Editing an antibody Fv against a Micrococcus luteus sensor histidine kinase

Target, a sensor histidine kinase or one of its domains (residues unprefixed): MDLPARLDEFEARLHAAGFAVERSLTELEELPRSLELTVLRVVQESVTNILKHAPRRGTVRLTSELEGADRLVLCIASPMDEGEPRRDRVVVAMASGFGLAGMRERVAVFGGTLMAGPLGGCWVVRAELPLR

Starting Fv (heavy chain H: and light chain L:, each numbered sequentially): VH: QVQLQQSDAELVKPGASVKISCKASGYVFPYANMHWVKQKPEQGLEWIGYINIDSGNTKYNEKFKGKATLTADKSSSTAYMQLNSLTSEDSAVYFCKMGTTLYWGQGTTLTVSS VL: DIVMTQSQKFMSTSLGNRVSVTCKASQNVRTRVAWFQQKPGQSPKTLIYSTSYRYSGVPDRFTGSGSGTDFTLTINNVQSEDLAEYFCQQYKKIPLTFGGGTKLEIK

Modelled complex:
């Protein structure tokens, strides 16, 4: 039922693992039910991947926005070891993390797109979901 | 690590417009929202709105629609707030802040005086 | 709009004491409350977010508690550098809103 409560649980798990969490997810407070499960799965898979592979120091950022009033953009950014020898290993682990192909396929069923990859010293998962 | 540098204090006449800048330096995370907050002396803080630096999308507190206009330059990681039709009620310190809970700029004092 | 109320505008205490700053929300904000410290002439500094999570570098003597509509910032073992104004903020719904502030004075 309750996507906001699930998001609070994911934040708590990230805190317990040593991450700071920035969230700006006000658009998800009243999301249509048809999209709630897909959003939940994208966040769940992303958080699972972060807990397995990302360095345990730094900030995880969860943001949402409405683009053009008809598209939801959801973004999950996680830390990578900046300038560290291990950053290539983190990128490979994140790119090969379970669920990425499944997440992309799930988002595509709704006519959306999903991108995942390194950007600006972070690993970024960006999902675009039409509201219609 | 991230630093927010705001433009210098402004002294302006009623009816004028002013544009305040906020430059993020250091490693700015993608899709970050830059928020703006007003503080009058001996009063609380008021949230003005935010702009997503990458998309340019904005959200405004209804109280500030028409008063404030938020823009951004993605390539320089700089956000701008323009305040129009200034009155003495607009005299305040204005802060930018990255995200909803994180870093604050040093503040820009605006004085609107005859 | 969600109104955040800090009923005490001023509090006075002595070094080493424990003080609690309260904040009430007009609607359920779950855990989406942050606390800021603002020293005279300075920008606000974030102490706590998500009700109880301290930012790195914030001393352990600052703790946050509450949920729903009632929230508390507790400062244990008050130090001289804690002379400041303390604000709560909700970030569950737009517009984001702040409490009116509580000024802590140290005797």
């Amino acid at each position: 039922m309750d996507l906001p409560a699930r998001l609070d649980e994911f934040e708590a798990r990230l805190h317990a693992a040593g991450f700071a969490v920035e969230r700006s997810l006000t658009e998800l407070e009243e999301l249509p039910r048809s999209l709630e499960l897909t959003v939940l799965r994208v966040v769940q898979e992303s958080v699972t991947n972060i807990l397995k592979h990302a360095p345990r120091r730094g900030t995880v950022r969860l943001t949402s926005e409405l683009e053009g009033a008809d598209r939801l953009v959801l973004c999950i950014a996680s830390p990578m070891d900046e300038g560290e020898p291990r950053r290539d290993r983190v990128v490979v682990a994140m790119a090969s993390g379970f669920g990425l192909a499944g997440m992309r396929e799930r988002v595509a069923v709704f006519g959306g797109t999903l991108m995942a990859g390194p950007l600006g010293g972070c690993w970024v998962v960006r999902a675009e979901l039409p509201l219609r | 690590q991230v630093q927010l540098q705001q433009s210098d204090a402004e002294l302006v006449k009623p009816g004028a417009s002013v544009k305040i800048s906020c430059k993020a330096s250091g490693y700015v995370f993608p899709y970050a929202n830059m928020h703006w907050v007003k503080q009058k002396p001996e009063q609380g803080l008021e949230w003005i709105g935010y702009i997503n630096i990458d998309s340019g999308n904005t959200k405004y507190n209804e109280k500030f629609k028409g008063k404030a206009t938020l823009t951004a330059d993605k390539s320089s990681s700089t956000a701008y707030m323009q305040l129009n039709s200034l009155t003495s009620e607009d005299s305040a310190v204005y802060f930018c802040k990255m995200g909803t809970t994180l870093y604050w700029g040093q503040g820009t004092t605006l004085t609107v005086s005859s | 709009d969600i109104v955040m109320t800090q009923s005490q505008k001023f509090m006075s205490t002595s070094l080493g004491n424990r003080v609690s700053v309260t904040c009430k929300a007009s609607q359920n904000v779950r855990t989406r409350v942050a606390w800021f410290q603002q020293k005279p002439g300075q920008s606000p500094k974030t102490l706590i977010y998500s009700t109880s999570y301290r930012y790195s570098g914030v001393p352990d003597r600052f703790t946050g508690s509450g949920s729903g509509t009632d929230f508390t910032l507790t400062i244990n073992n008050v130090q001289s550098e804690d002379l400041a104004e303390y604000f709560c903020q909700q970030y569950k719904k737009i517009p984001l809103t702040f409490g009116g502030g509580t000024k802590l004075e140290i005797k």

All structures and binding outcomes here are computed, and none comes from an experiment.

1. What does H:Asp54Tyr, in CDR-H2, do to the starting design? Prediction: it is strongly deleterious. The aspartate has no stable target contact to lose, and the variant cannot be placed reliably, so contacts do not explain the drop. The starting design remains the template.

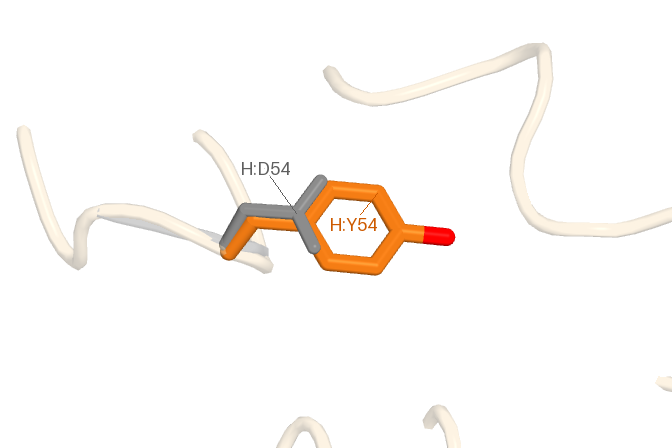
H:Asp54Tyr overlaid on the template's pose, with no target residue near enough to draw; in close-ups, old side chains are gray, new ones orange and target residues blue. Only one of the repeated predictions is pictured each time, with dashes for its possible hydrogen bonds; the discussion ignores those that don't recur across predictions.

2. How does H:Lys59Ser + L:Tyr49Ser fare? Prediction: affinity is lower, and the template stays. H:Lys59 in CDR-H2 only grazes Glu27, while the framework residue L:Tyr49 rests against His15 and hydrogen-bonds to it and to the Val21 backbone. Serines have less reach, but the variant's pose is uncertain and neither edit can be singled out.

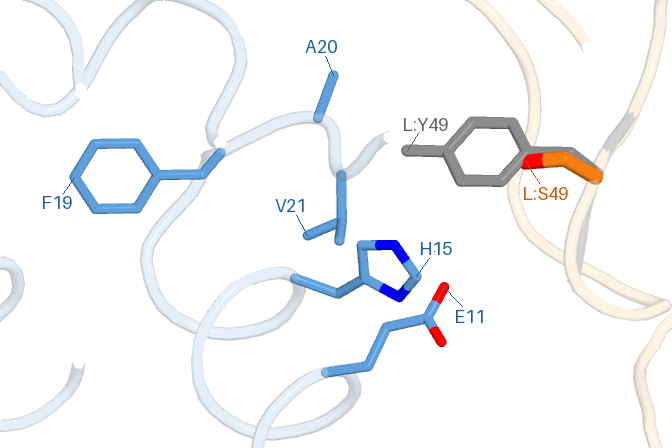
L:Tyr49Ser overlaid on the template's pose, near Glu11, His15 and Val21.

3. What follows from H:Phe29Tyr + L:Tyr49Leu? Prediction: affinity is much lower, so neither is kept. H:Phe29 in CDR-H1 lies against Arg61 and Cys122, and tyrosine adds a hydroxyl to that ring. Leucine lacks the hydrogen-bonding group of L:Tyr49. With no dependable pose, the cause remains open.

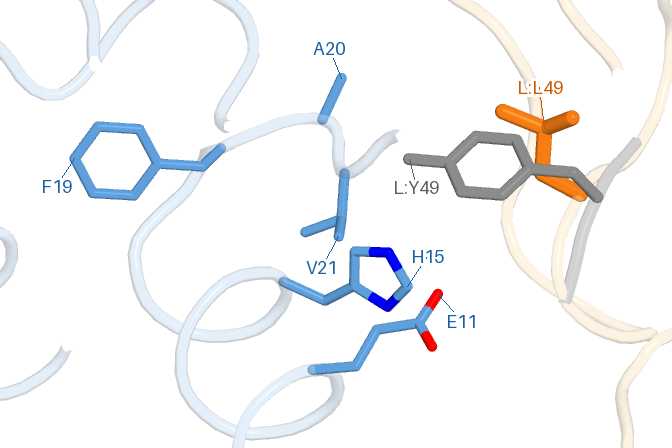
L:Tyr49Leu overlaid on the template's pose, beside His15, Ala20 and Val21.

4. What is the effect of L:Arg32Ser in CDR-L1? Prediction: it is beneficial, and the variant becomes the template. The arginine forms salt bridges with Asp8 and Glu29 and a hydrogen bond to the Pro4 backbone, but also presses against the like-charged Arg23. Serine makes no lasting contact, and L:Arg30 now pairs with Asp8. Relief of repulsion plausibly outweighs the losses, which include heavy-chain hydrogen bonds to Ser24, Glu27 and Glu65.

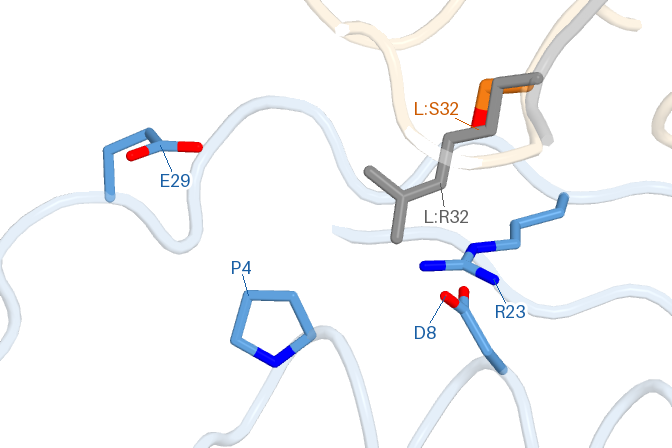
L:Arg32Ser among Pro4, Asp8, Arg23 and Glu29.

5. How does H:Asn33His + L:Thr31Ile compare? Prediction: affinity is higher, and both edits join the template. In CDR-H1, histidine turns a glancing contact with Glu65 into a hydrogen bond. In CDR-L1, isoleucine settles against Asp8, which threonine only brushes. L:Lys92 also gains contact with Glu29. Either larger side chain may help by closing a gap.

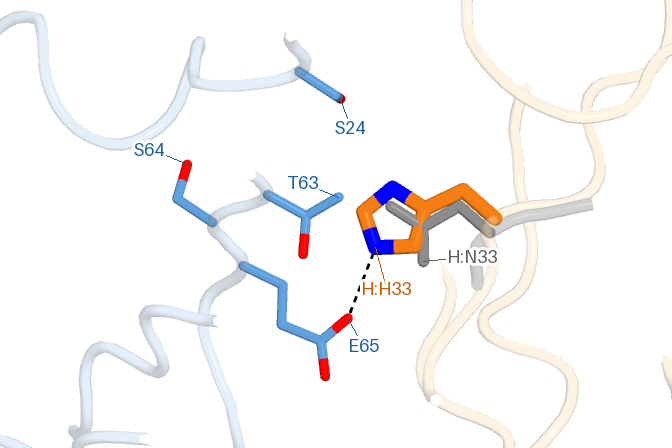
H:Asn33His with Ser24, Thr63 and Glu65.

6. What happens with H:Leu102Ile + L:Tyr49Glu? Prediction: the pair is strongly deleterious and is dropped. Isoleucine in CDR-H3 sits closer against Glu22 than leucine does. Glutamate keeps a hydrogen bond to the Val21 backbone and engages His15, but brings negative charge near Glu11. The H:Thr100 backbone bond to Glu22 and the L:Lys92 salt bridge to Glu29 also disappear. Repulsion is a likely contributor, though neither edit is tested alone.

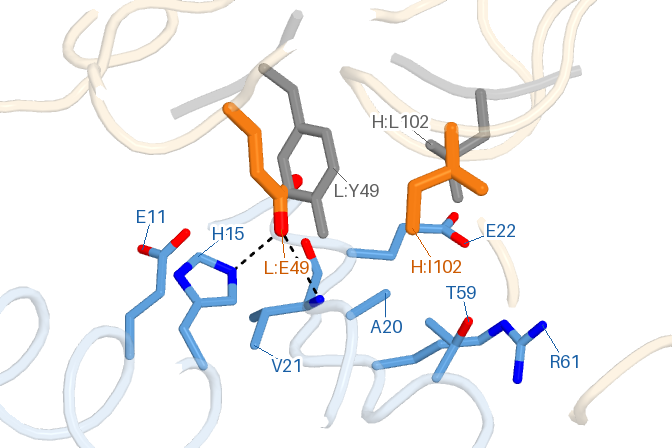
L:Tyr49Glu + H:Leu102Ile near Glu11, His15, Val21 and Glu22.

7. What about L:Tyr49Ala? Prediction: it is neutral, and the template keeps tyrosine. Alanine gives up the packing and hydrogen bond at Val21, and the L:Lys92 salt bridge is lost, while H:Tyr27 gains contact with Gly120 and Gly121. The ring appears dispensable here, so its removal alone is a poor explanation for variant 6.

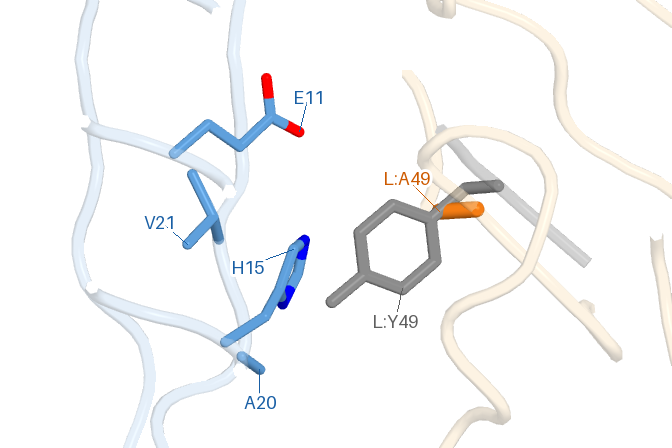
L:Tyr49Ala facing Glu11, His15, Ala20 and Val21.

8. Does H:Thr100Val, in CDR-H3, alter binding? Prediction: affinity is about the same, and threonine stays. Valine has a similar shape but no hydroxyl. It loses side-chain hydrogen bonds to Glu22 and the Arg23 backbone, plus packing against Ser24, yet keeps the backbone bond to Glu22. The hydroxyl may gain little over bonding to water.

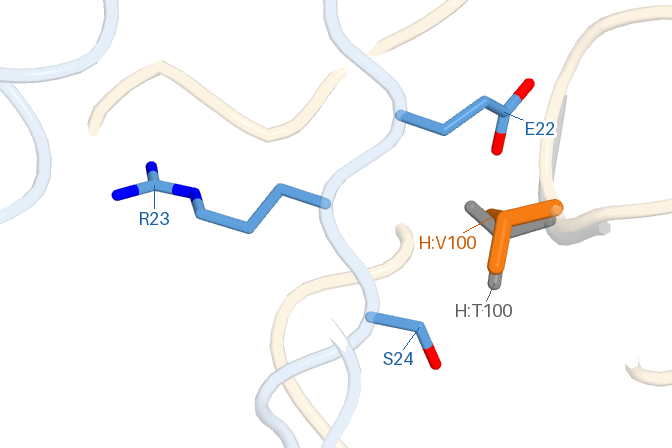
H:Thr100Val alongside Glu22, Arg23 and Ser24.

9. What comes of H:Tyr27Glu in CDR-H1? Prediction: it is neutral and is not adopted. Tyrosine leans on Cys122, whereas glutamate finds no regular partner. Elsewhere, the H:Thr101 backbone gains a hydrogen bond to Glu22. The ring's contact seems minor, or is offset by that gain.

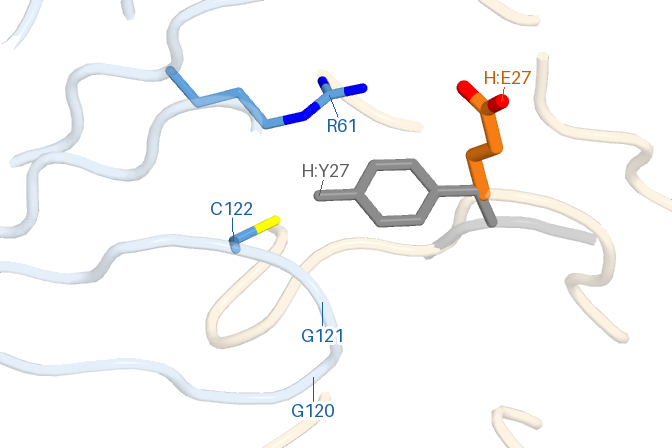
H:Tyr27Glu near Arg61, Gly120 and Cys122.

10. How does CDR-H2 respond to H:Ser55Thr + H:Lys59Ser? Prediction: affinity is lower, leaving the template unchanged. Threonine, like serine, merely skims Glu65. Shortening H:Lys59 removes light contacts with Glu27 and Leu66, along with a positive charge beside an acidic loop. Variant 2 shares this edit and also falls, which suggests the lysine is useful without isolating its effect.

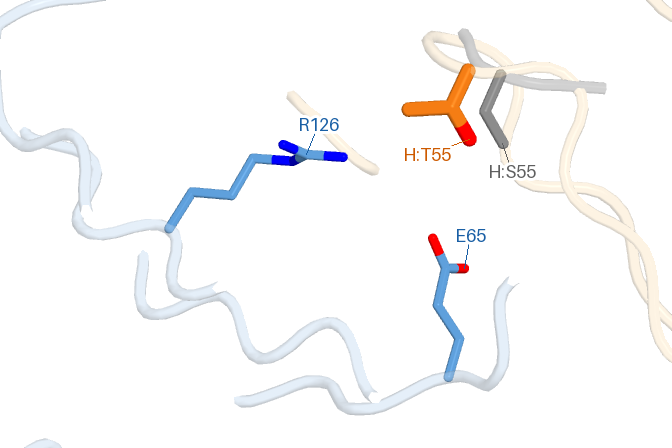
H:Ser55Thr with Glu65 and Arg126.

11. What does H:Ala32Tyr + H:Asp54Tyr do? Prediction: the pair is beneficial and gives the new template. Neither original residue holds a target contact. Now H:Tyr32 lies against Glu22 and Thr59, and H:Tyr54 against Leu119 and Arg126, their broad rings covering exposed strand side chains. CDR-H1 appears to shift: H:Tyr31 gains bonds to Thr59 and Arg61, while H:Phe29 and H:Pro30 lose contacts. H:Asp54Tyr alone is strongly deleterious in variant 1, so its effect may depend on H:Tyr32 or the intervening edits.

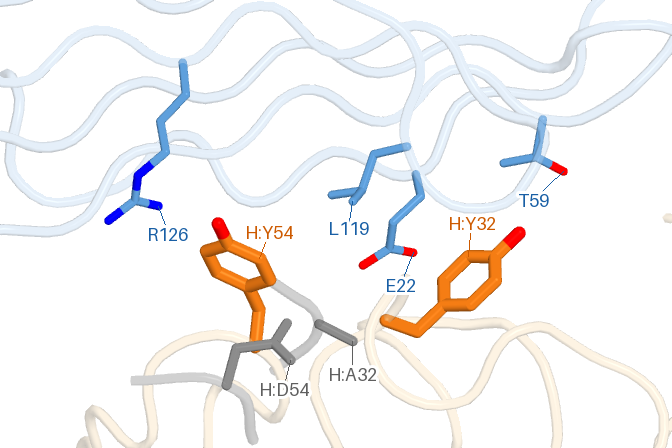
H:Ala32Tyr + H:Asp54Tyr with Glu22, Thr59, Leu119 and Arg126.

12. Where does H:Tyr31Ile + L:Arg30Val lead? Prediction: affinity is lower, and both edits are discarded. Isoleucine retains the backbone bond to Arg61 and touches Ala77, Leu119 and Cys122, but cannot replace tyrosine's hydrogen bonds to the Thr59 and Ala77 backbones. Valine forfeits the Asp8 salt bridge and packing against Pro4 and Ala5. Either loss of polar contacts could account for the decline.

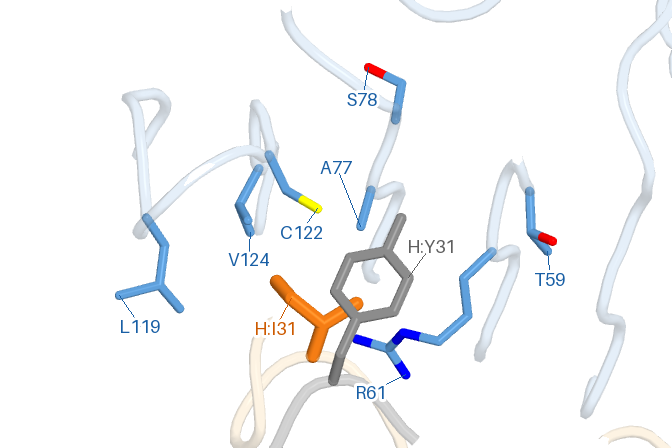
H:Tyr31Ile among Thr59, Arg61, Ala77, Leu119 and Cys122.

13. What is the result of H:Tyr50Ile + L:Ile94Gly? Prediction: it is deleterious, so the template stands. H:Tyr50 in CDR-H2 hydrogen-bonds to Glu65 and rests against it, while isoleucine only brushes Ser24. Glycine in CDR-L3 removes the side chain covering Thr26 and Glu27. H:Tyr54 also loses Arg126. Reduced contact probably explains the result, though each edit's share is unknown.

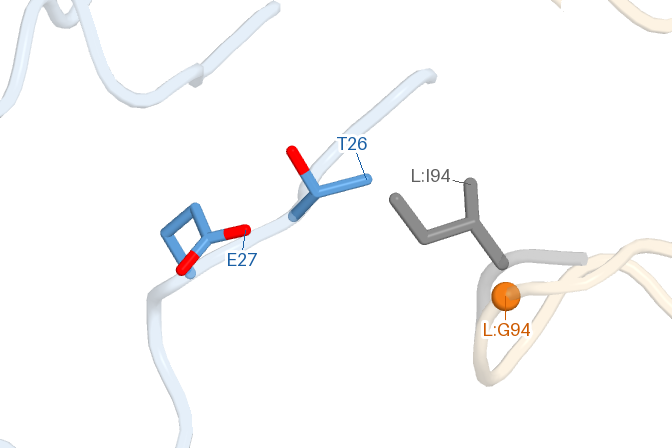
L:Ile94Gly beside Thr26 and Glu27.

14. How does H:Tyr32Phe + H:Leu102Phe perform? Prediction: it is neutral, and the template is retained. H:Phe32 keeps the contacts with Glu22 and Thr59, suggesting that the ring matters more than the hydroxyl. H:Phe102 reaches Val21, Glu22 and Thr59, where leucine just grazes Glu22, yet the extra contact brings no evident net gain.

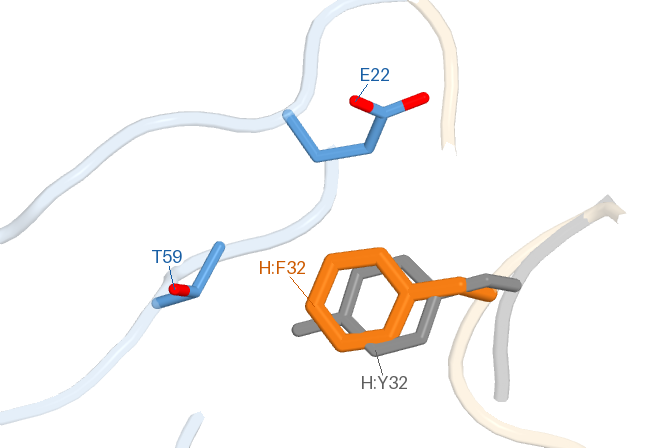
H:Tyr32Phe against Glu22 and Thr59.

The best design is variant 11, with predicted affinity far higher than the start and a confidently modelled interface. It carries H:Ala32Tyr + H:Asn33His + H:Asp54Tyr + L:Thr31Ile + L:Arg32Ser.

Final sequence: VH: QVQLQQSDAELVKPGASVKISCKASGYVFPYYHMHWVKQKPEQGLEWIGYINIYSGNTKYNEKFKGKATLTADKSSSTAYMQLNSLTSEDSAVYFCKMGTTLYWGQGTTLTVSS VL: DIVMTQSQKFMSTSLGNRVSVTCKASQNVRISVAWFQQKPGQSPKTLIYSTSYRYSGVPDRFTGSGSGTDFTLTINNVQSEDLAEYFCQQYKKIPLTFGGGTKLEIK

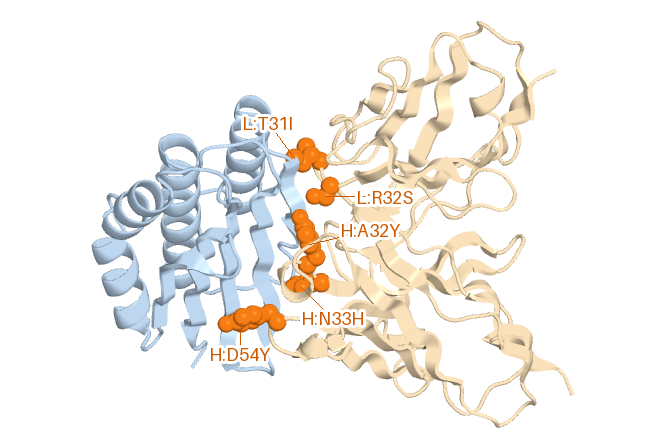
The final complex, target pale blue and binder pale orange, with side chains that differ from the start as orange spheres.

Against this target's strands, the predictions favor aromatic side chains: H:Tyr31 bonding to the Thr59 and Ala77 backbones, tyrosine or phenylalanine at H:32 over Glu22 and Thr59, and, in this setting, H:Tyr54 against Leu119 and Arg126. Glu65 takes hydrogen bonds from H:Tyr50, H:Asn52 and H:Asn57, and Glu22 from the backbone at H:100.

Around these, they favor positive charges facing acids (L:Arg30 with Asp8, H:Lys59 with Glu27, L:Lys92 with Glu29), isoleucines at L:31 and L:94 for packing, and a small, uncharged residue at L:32. Much of this support comes from paired edits, so individual contributions are uncertain. H:27, L:49 and the H:100 side chain each tolerate a substitution that sheds contacts. The predictions argue against stripping the polar anchors and against pairing like charges, whether arginine beside Arg23 or, more tentatively, glutamate beside Glu11.